Client: My target is a DUF4265 domain-containing protein from an unclassified Roseateles, with this sequence: MAVWQFDVQLFQVSLDVPLPSGTRGEAWRLLPARFGANVALVDGWIAFGDEAGNRVDLVELEHDECELHARFDARSSDLEDFVARVCELAIQLGCQFYCDELSETIAPVPAALKHALQRSVAWRYALDPGSFLSGL

The starting design is a 78-residue minibinder: MAARAIYLILRFYKRLLLKAVEKGKPIEEVFTPEEIEELLEEFLEQYGVSVEEYKKVKKEYADKIEKLLRKLFEENRR

Modelled complex:
């Protein structure tokens, strides 16, 4: 977890409700195809994409349930493309986003997700790391 | 089950880090270890992870959690 990282959860009904049965299998099909190689951070927590950068995490739960989380590296050069790909994933899975940092629900639309990212600490750090660190 | 608890622990520390960043201070200057533990237990219970489950996960995954937390503090102090 770092200050240049922006995190959202993909959810359907509410944050308290895991994604429904069947979504875990669909995630195992979609995530490698869309985001690439995976690594298990611990058993049942799998990161797809760049472990240190832009990635989508699958958190496996009991009874074939799961959670999905997207992590954005505000320093990355492919951020706009990654925003679009995460929105496509959310739409396919019937999800919207929640950002804990902002306490906001975000529609699965690239402009909306980019706007939320631009209001984050991660974005502020990426624009001026020297000034940001001085204020610490 | 363990994965979700570990994920929530790291999410909690990210939340603390962002609060410390707003104050312009390192986490250890803003929060005592005792405050952190109390707030973490409260956070986890709010997300459906009991204190008993937390203590089990903390014991079983101590090295992994410590490694992940150490990375967090080192990366964000640079």
């Amino acid at each position: 977890m770092a200050v240049w990282q922006f995190d959202v959860q993909l959810f359907q009904v509410s944050l308290d409700v895991p994604l429904p049965s069947g979504t875990r299998g669909e995630a195992w099909r979609l995530l490698p195809a869309r985001f690439g190689a995976n690594v298990a951070l611990v058993d049942g927590w799998i990161a797809f994409g760049d472990e240190a950068g832009n990635r989508v995490d699958l958190v496996e739960l009991e009874h074939d349930e799961c959670e999905l989380h997207a992590r954005f590296d505000a320093r990355s050069s492919d951020l706009e493309d990654f925003v679009a790909r995460v929105c496509e994933l959310a739409i396919q899975l019937g999800c919207q986003f929640y950002c804990d940092e902002l306490s906001e629900t975000i529609a699965p639309v690239p402009a909306a997700l980019k706007h939320a990212l631009q209001r984050s600490v991660a974005w502020r750090y990426a624009l001026d790391p020297g000034s940001f660190l001085s204020g610490l | 089950m363990a994965a979700r608890a570990i994920y929530l622990i790291l999410r909690f520390y990210k939340r603390l880090l962002l609060k410390a960043v707003e104050k312009g201070k390192p986490i250890e200057e803003v929060f005592t270890p005792e405050e952190i533990e109390e707030l973490l237990e409260e956070f986890l219970e709010q997300y459906g992870v009991s204190v008993e489950e937390y203590k089990k996960v903390k014991k079983e995954y101590a090295d992994k959690i410590e490694k992940l937390l150490r990375k967090l503090f080192e990366e964000n102090r640079r």

How does it sit?

Consultant: Every structure and effect on binding here is a model's prediction, with no assay behind it. The binder's first helix lies across the target's strands. Its Ile6, Tyr7 and Leu10 gather around the target's Trp45, while its Arg4, Lys14 and Arg15 pair with the target's Glu67, Asp7 and Asp100, respectively. Farther along, its Leu18 and Val21 reach the target's Val121 and Phe132. The third helix meets the target's N-terminus through binder Leu72 and Asn76.

Client: Each candidate mutates the best binder so far, the template, and is compared with it. What about M1H with A3T?

Consultant: The binder's Met1 grazes the target's Glu62, and its Ala3 rests against the target's Gly44. The pair is predicted to be neutral, so the template stays. Thr3 finds no steady partner and the binder shifts, gaining a hydrogen bond to the target's Ala2 backbone but losing some packing on its Val42 and Trp45. These changes may cancel.

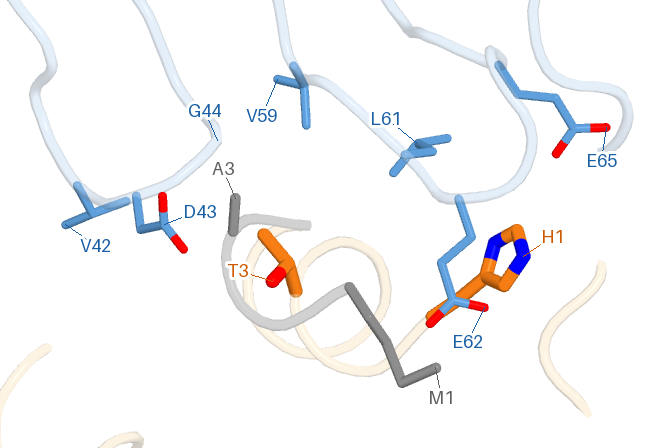
A3T and M1H near the target's Gly44, Leu61 and Glu62, with old side chains gray, new ones orange and target residues blue. Throughout, dashed lines are the polar contacts of just the one model drawn; the description keeps to bonds found in a majority of the models.

Client: And Y7F with R78Q?

Consultant: Tyr7, in the first helix, lies against the target's Trp45, Val59 and His69 and hydrogen-bonds to that histidine. Arg78, at the binder's tail, brushes the target's Leu133. Predicted affinity increases, and this becomes the template. Phe7 keeps the packing without the hydrogen bond, and Gln78 still only brushes the target, while binder Arg11 loses its salt bridge to the target's Asp100. The hydroxyl seems dispensable, though neither mutation can take the credit alone.

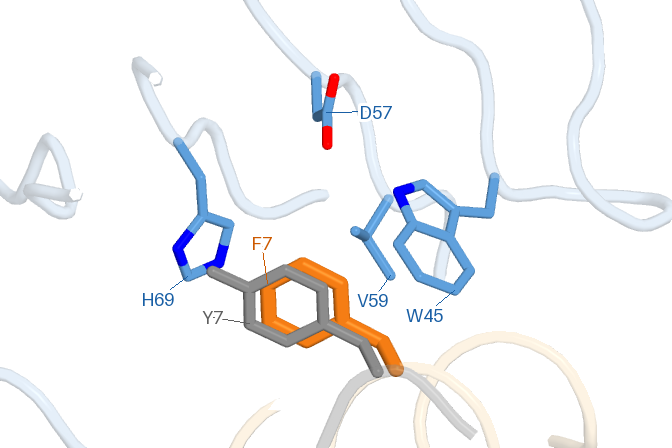
Y7F with the target's Trp45, Val59 and His69.

Client: What does A3N do by itself?

Consultant: It replaces the methyl group facing the target's Gly44. This candidate is far less likely to bind, by the model, and has no reliable placement on the target. A small side chain lets a helix approach closely, and I infer that asparagine's larger, polar amide fits poorly here.

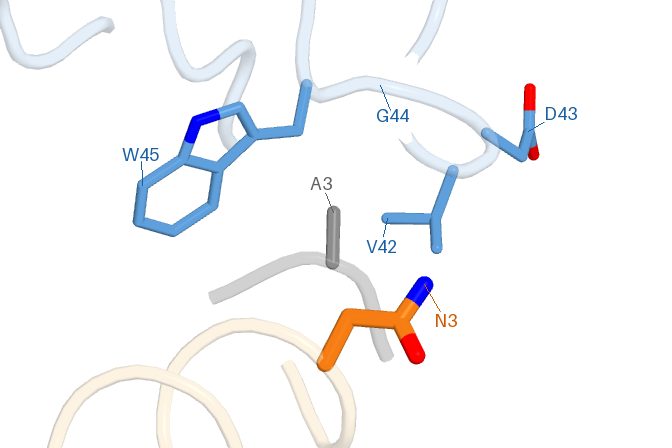
A3N beside the target's Val42, Gly44 and Trp45.

Client: How about L10M and Y47R?

Consultant: Leu10 touches the target's Met1 and Trp45, while Tyr47, in the second helix, only skims the target's Asp100. The combination is predicted to be beneficial, and both mutations enter the template. Met10 has the same partners as leucine, and Arg47 makes no lasting contact. Flexible methionine may fit the tryptophan better, but the contacts don't reveal which mutation helps.

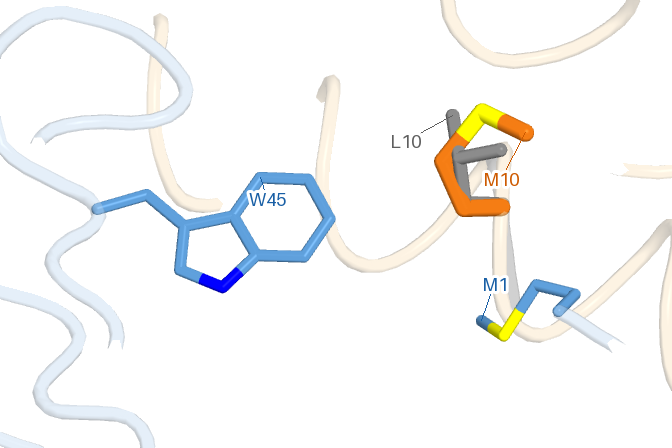
L10M with the target's Met1 and Trp45.

Client: Suppose I combine A3K and G24N.

Consultant: Ala3 sits against the target's Gly44, and Gly24, in a binder loop, lightly touches the target's Gly135 and Leu136. Predicted affinity decreases sharply, and the model cannot place the binder with confidence. Crowding by lysine would echo the asparagine result, although losing a flexible loop glycine could also contribute.

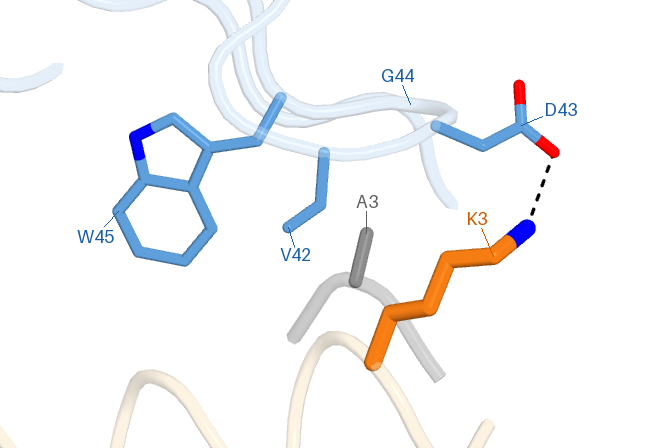
A3K near the target's Asp43, Gly44 and Trp45.

Client: What about R11Q with E41I?

Consultant: In this template, Arg11 forms a salt bridge with the target's Asp7 but also lies near its positively charged Arg71. The binder's Glu41 has no steady target partner. The mutations are predicted to be harmless, without improving on the template. Gln11 just grazes the target's Met1 and Asp100, and Ile41 makes no steady contact. Removing an attraction and a repulsion together may leave little net change.

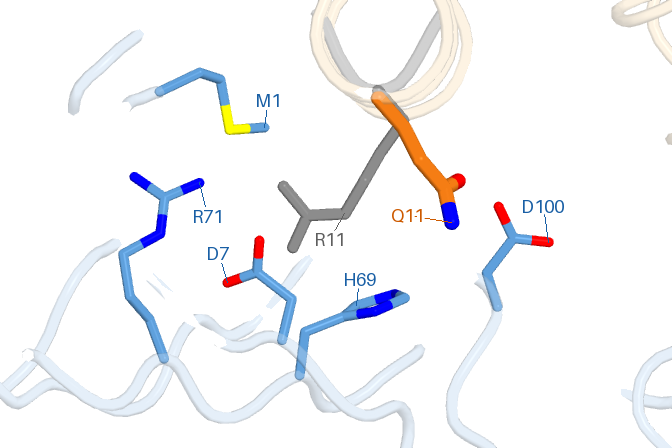
R11Q among the target's Met1, Asp7, Arg71 and Asp100.

Client: And F7I together with K14R?

Consultant: Phe7 covers the target's Trp45, Val59 and His69. Lys14 touches the target's Met1, hydrogen-bonds to its Gln5 backbone and pairs with its Asp7. I expect a much weaker binder from these predictions, which give no trustworthy pose. Isoleucine lacks the flat ring, and arginine keeps the charge but changes the hydrogen-bonding geometry. Either could be responsible.

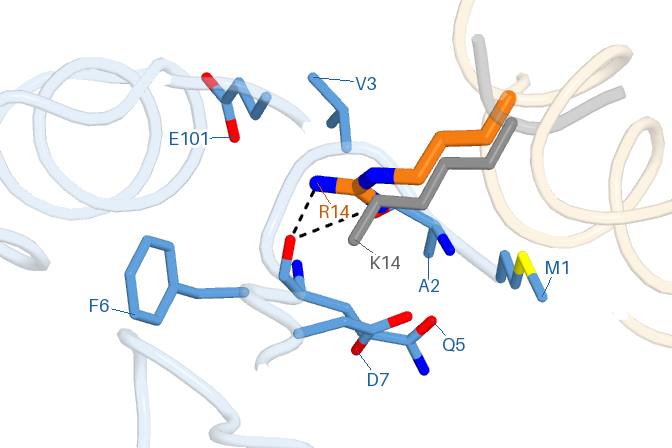
K14R with the target's Met1, Gln5 and Asp7.

Client: What happens with F7L alone?

Consultant: Here only the ring against the target's Trp45, Val59 and His69 is replaced. That is predicted to be deleterious. Leu7 retains the tryptophan and histidine contacts but no longer reaches the valine, and new packing between binder Ala3 and the target's Trp45 doesn't compensate. Hydrophobicity alone seems insufficient, and the ring's breadth probably matters.

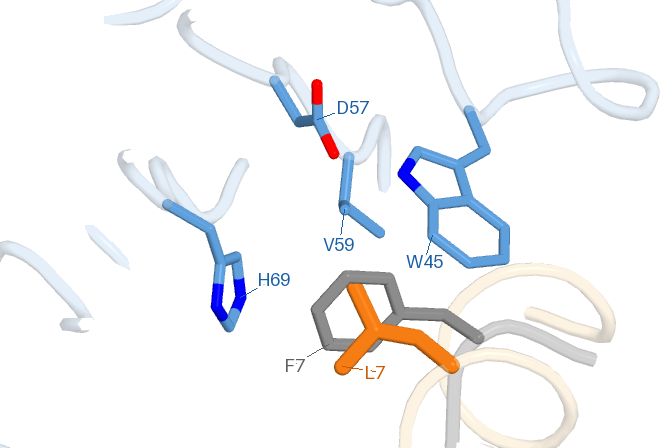
F7L with the target's Trp45, Val59 and His69.

Client: K64E reverses a charge. How does it fare?

Consultant: Lys64, in the third helix, leans on the target's Val42. Predicted affinity is about the same, so the template is kept. Glu64 leans on that valine too, suggesting that the contact uses the side chain's carbon stem more than its charged tip.

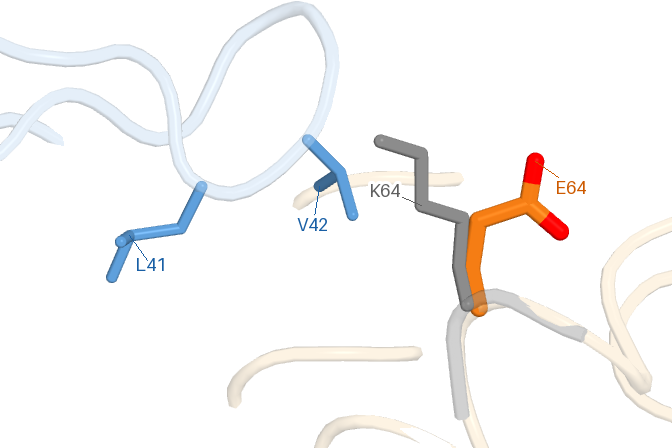
K64E beside the target's Leu41 and Val42.

Client: What if I pair A3N with F7Y?

Consultant: That changes the alanine against the target's Gly44 and the ring on its Trp45, Val59 and His69. The pair is predicted to be very harmful. Asn3 hydrogen-bonds to the target's Asp43 backbone, but the binder shifts. Tyr7 misses the target's Val59, and binder Ile6 and Met10 both come off the target's Trp45. New polar contacts apparently cannot replace that packing, and A3N already does badly alone.

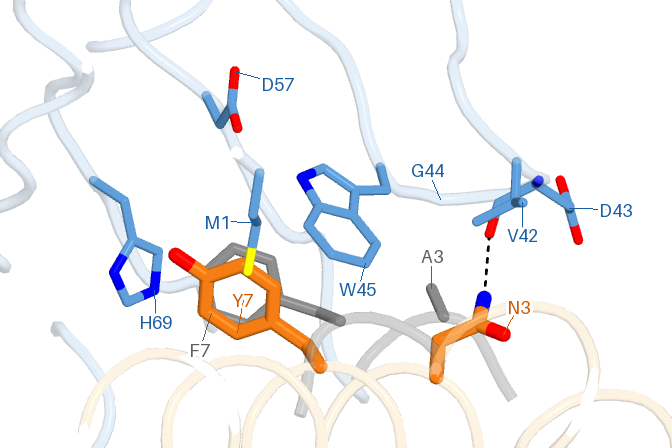
F7Y and A3N with the target's Val42, Asp43, Trp45 and His69.

Client: And K25A?

Consultant: Lys25 is a binder loop residue in glancing contact with the target's Gly135 and Leu136. The candidate is no more or less likely to bind, by the model, and isn't carried forward. Ala25 has no steady contact, so the lysine probably contributes little.

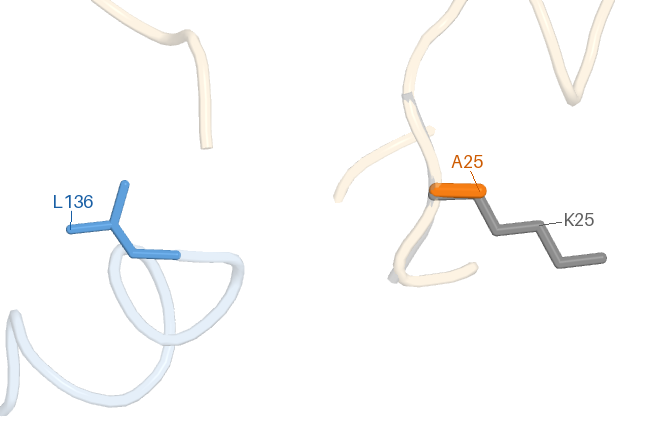
K25A near the target's Leu136.

Client: What about L72F?

Consultant: Leu72, in the third helix, packs against the target's Met1. This candidate is expected to be a stronger binder and takes over as the template. Phe72 meets the same methionine. Aromatic rings often pack well against methionine's sulfur and methyl group, which plausibly explains the gain from this single mutation.

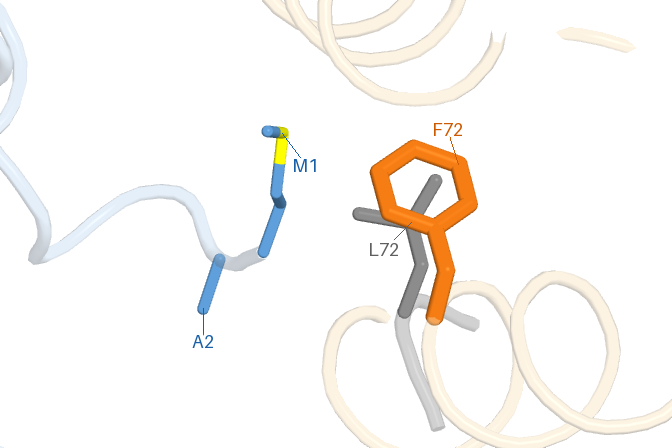
L72F with the target's Met1 and Ala2.

Client: How does K64V go with F72L?

Consultant: Lys64 rests on the target's Val42, and Phe72 on its Met1. Predicted affinity decreases. Val64 hardly reaches the target's valine, and although Leu72 still meets the methionine, binder Leu17 loses contact with the target's Ala2. Undoing L72F could account for the decline, so I can't assign valine a cost of its own.

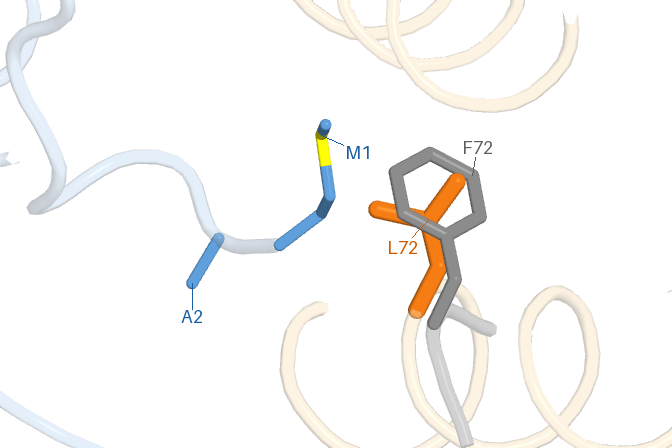
F72L beside the target's Met1 and Ala2.

Client: And R4E with F7P?

Consultant: Arg4 lies along the target's Val59 and Leu61 and forms a salt bridge with its Glu67, while Phe7 spans the target's Trp45, Val59 and His69. Together the mutations are predicted to be harmful. The binder shifts, Glu4 keeps only the leucine contact, and Pro7 touches the target's Trp45 and Glu67. Likely causes include the lost salt bridge, the missing ring and proline's tendency to disrupt helices.

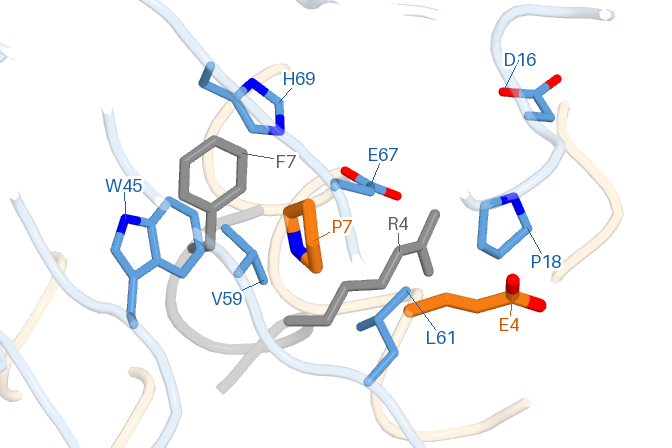
F7P and R4E with the target's Trp45, Val59, Leu61 and Glu67.

Client: What about changing both ends, with M1G and Q78H?

Consultant: The binder's Met1 now rests on the target's Leu61, and Gln78 skims the target's Leu133. The predicted effect is neutral, leaving the template in place. Gly1 has no steady contact, while His78 packs more fully on the target's Leu133. The ends may matter little, or the changes may offset each other.

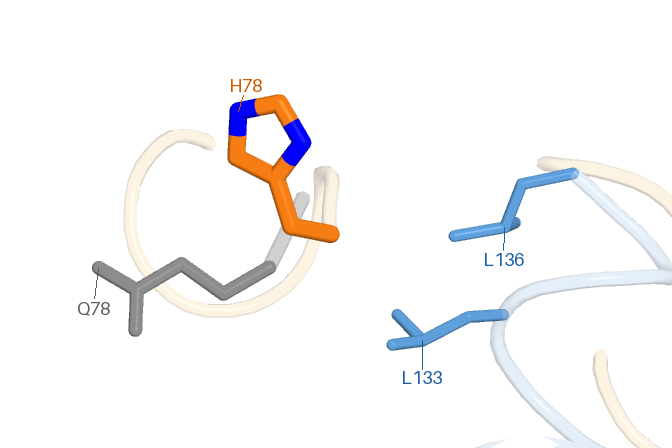
Q78H near the target's Leu133 and Leu136.

Client: How about R4H and R15K?

Consultant: Arg4 touches the target's Val59 and Leu61 and pairs with its Glu67. Arg15 pairs with the target's Asp100. These are predicted to be harmless, though they don't displace the template. His4 preserves the packing and hydrogen-bonds to the glutamate, and Lys15 keeps the salt bridge. Each replacement seems able to do its predecessor's job.

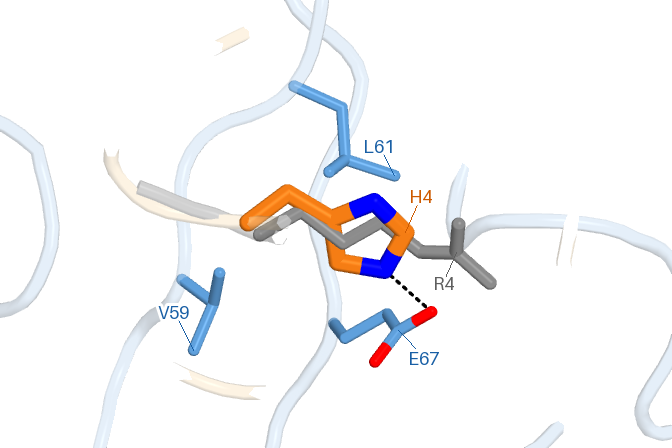
R4H with the target's Val59, Leu61 and Glu67.

Client: And M1S with E28D?

Consultant: The binder's Met1 contacts the target's Leu61, whereas Glu28, in a binder loop, has no steady partner. Predicted affinity hardly moves, and the template stands. Ser1 brushes the target's Glu60 and Leu61, and Asp28 again has no steady contact. The binder's opening methionine looks dispensable.

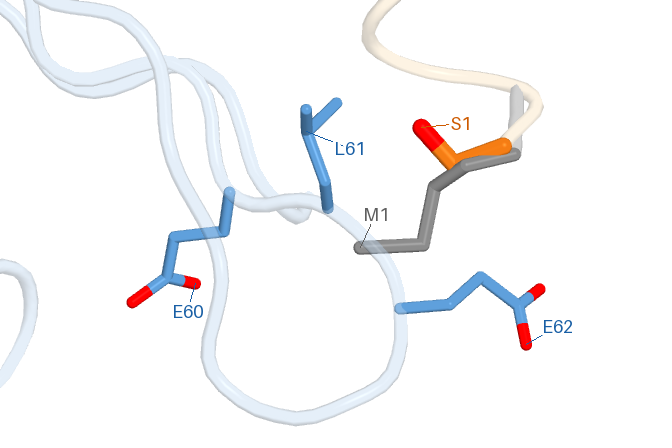
M1S near the target's Glu60, Leu61 and Glu62.

Client: What do A3N and F7Q do together?

Consultant: They replace the methyl facing the target's Gly44 and the ring covering its Trp45, Val59 and His69. By the model, binding becomes much less likely. Asn3 moves to the target's Val59 and hydrogen-bonds to its Glu60 backbone. Gln7 loses that valine, and binder Ile6 leaves the target's Val42. Polar amides probably suit this largely nonpolar patch poorly, though A3N alone could explain the drop.

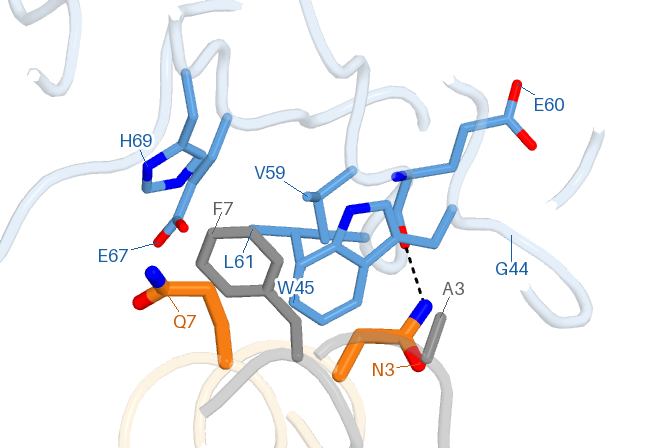
A3N and F7Q with the target's Trp45, Val59, Glu60 and His69.

Client: And F72Y with Q78M?

Consultant: Phe72 sits on the target's Met1, and Gln78 only grazes its Leu133. This is expected to be neither a stronger nor a weaker binder, so the template remains. Tyr72 keeps the methionine contact, and Met78 nestles against the target's Tyr125, Phe132 and Leu133. However, binder Met10 and Arg11 lose touch with the target's Met1, which may offset the added packing.

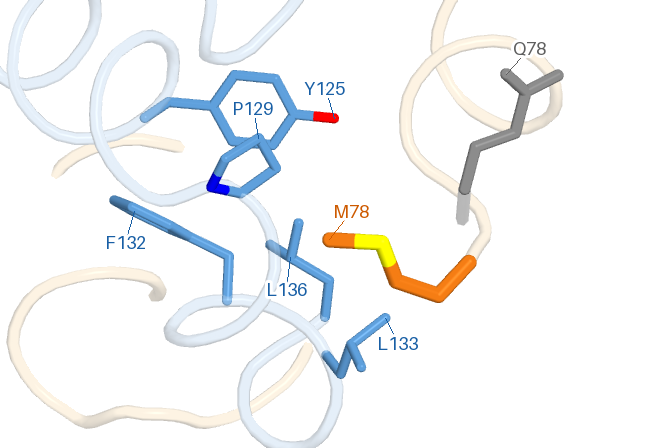
Q78M with the target's Tyr125, Phe132 and Leu133.

Client: Which design is best overall?

Consultant: The one carrying Y7F, L10M, Y47R, L72F and R78Q. It is far more likely to bind than the starting design, by the model, and its interface is predicted with confidence. Its sequence is: MAARAIFLIMRFYKRLLLKAVEKGKPIEEVFTPEEIEELLEEFLEQRGVSVEEYKKVKKEYADKIEKLLRKFFEENRQ

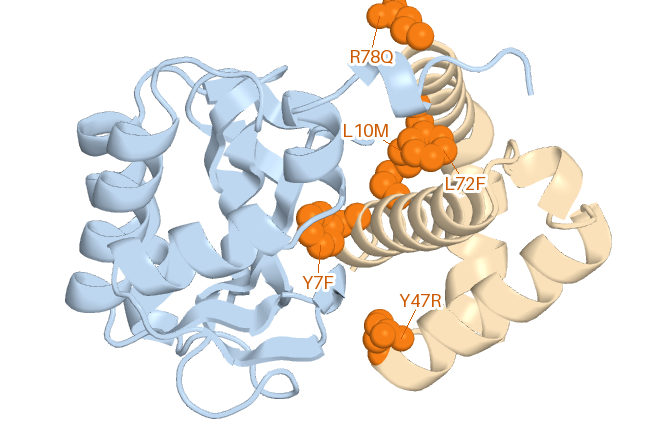
The whole final complex, with the target pale blue, the binder pale orange and side chains that differ from the start as orange spheres.

Client: So what does this target want from a binder?

Consultant: The predictions favor a helix packed closely around the target's Trp45. On the binder, that means a small residue at position 3, with alanine retained and threonine tolerated, an aromatic ring at 7, with phenylalanine in the best design, and hydrophobic side chains at 6 and 10. They also favor a ring at 72 against the target's Met1, where phenylalanine beats leucine and tyrosine appears acceptable.

Around this core, the best design has binder positions 4, 14 and 15 offering positive charges to the target's Glu67, Asp7 and Asp100, though a hydrogen-bonding histidine seems adequate at 4. Binder Asn76 hydrogen-bonds to the target's N-terminal backbone, and binder Leu17, Leu18 and Val21 extend the packing, but no candidate tests those residues. Binder positions 1, 11, 25 and 78 look permissive, as does the charge at 64.

The predictions argue against asparagine, and probably lysine, at binder position 3, against giving up the ring at 7, and against gaining hydrogen bonds at the expense of packing around the target's Trp45.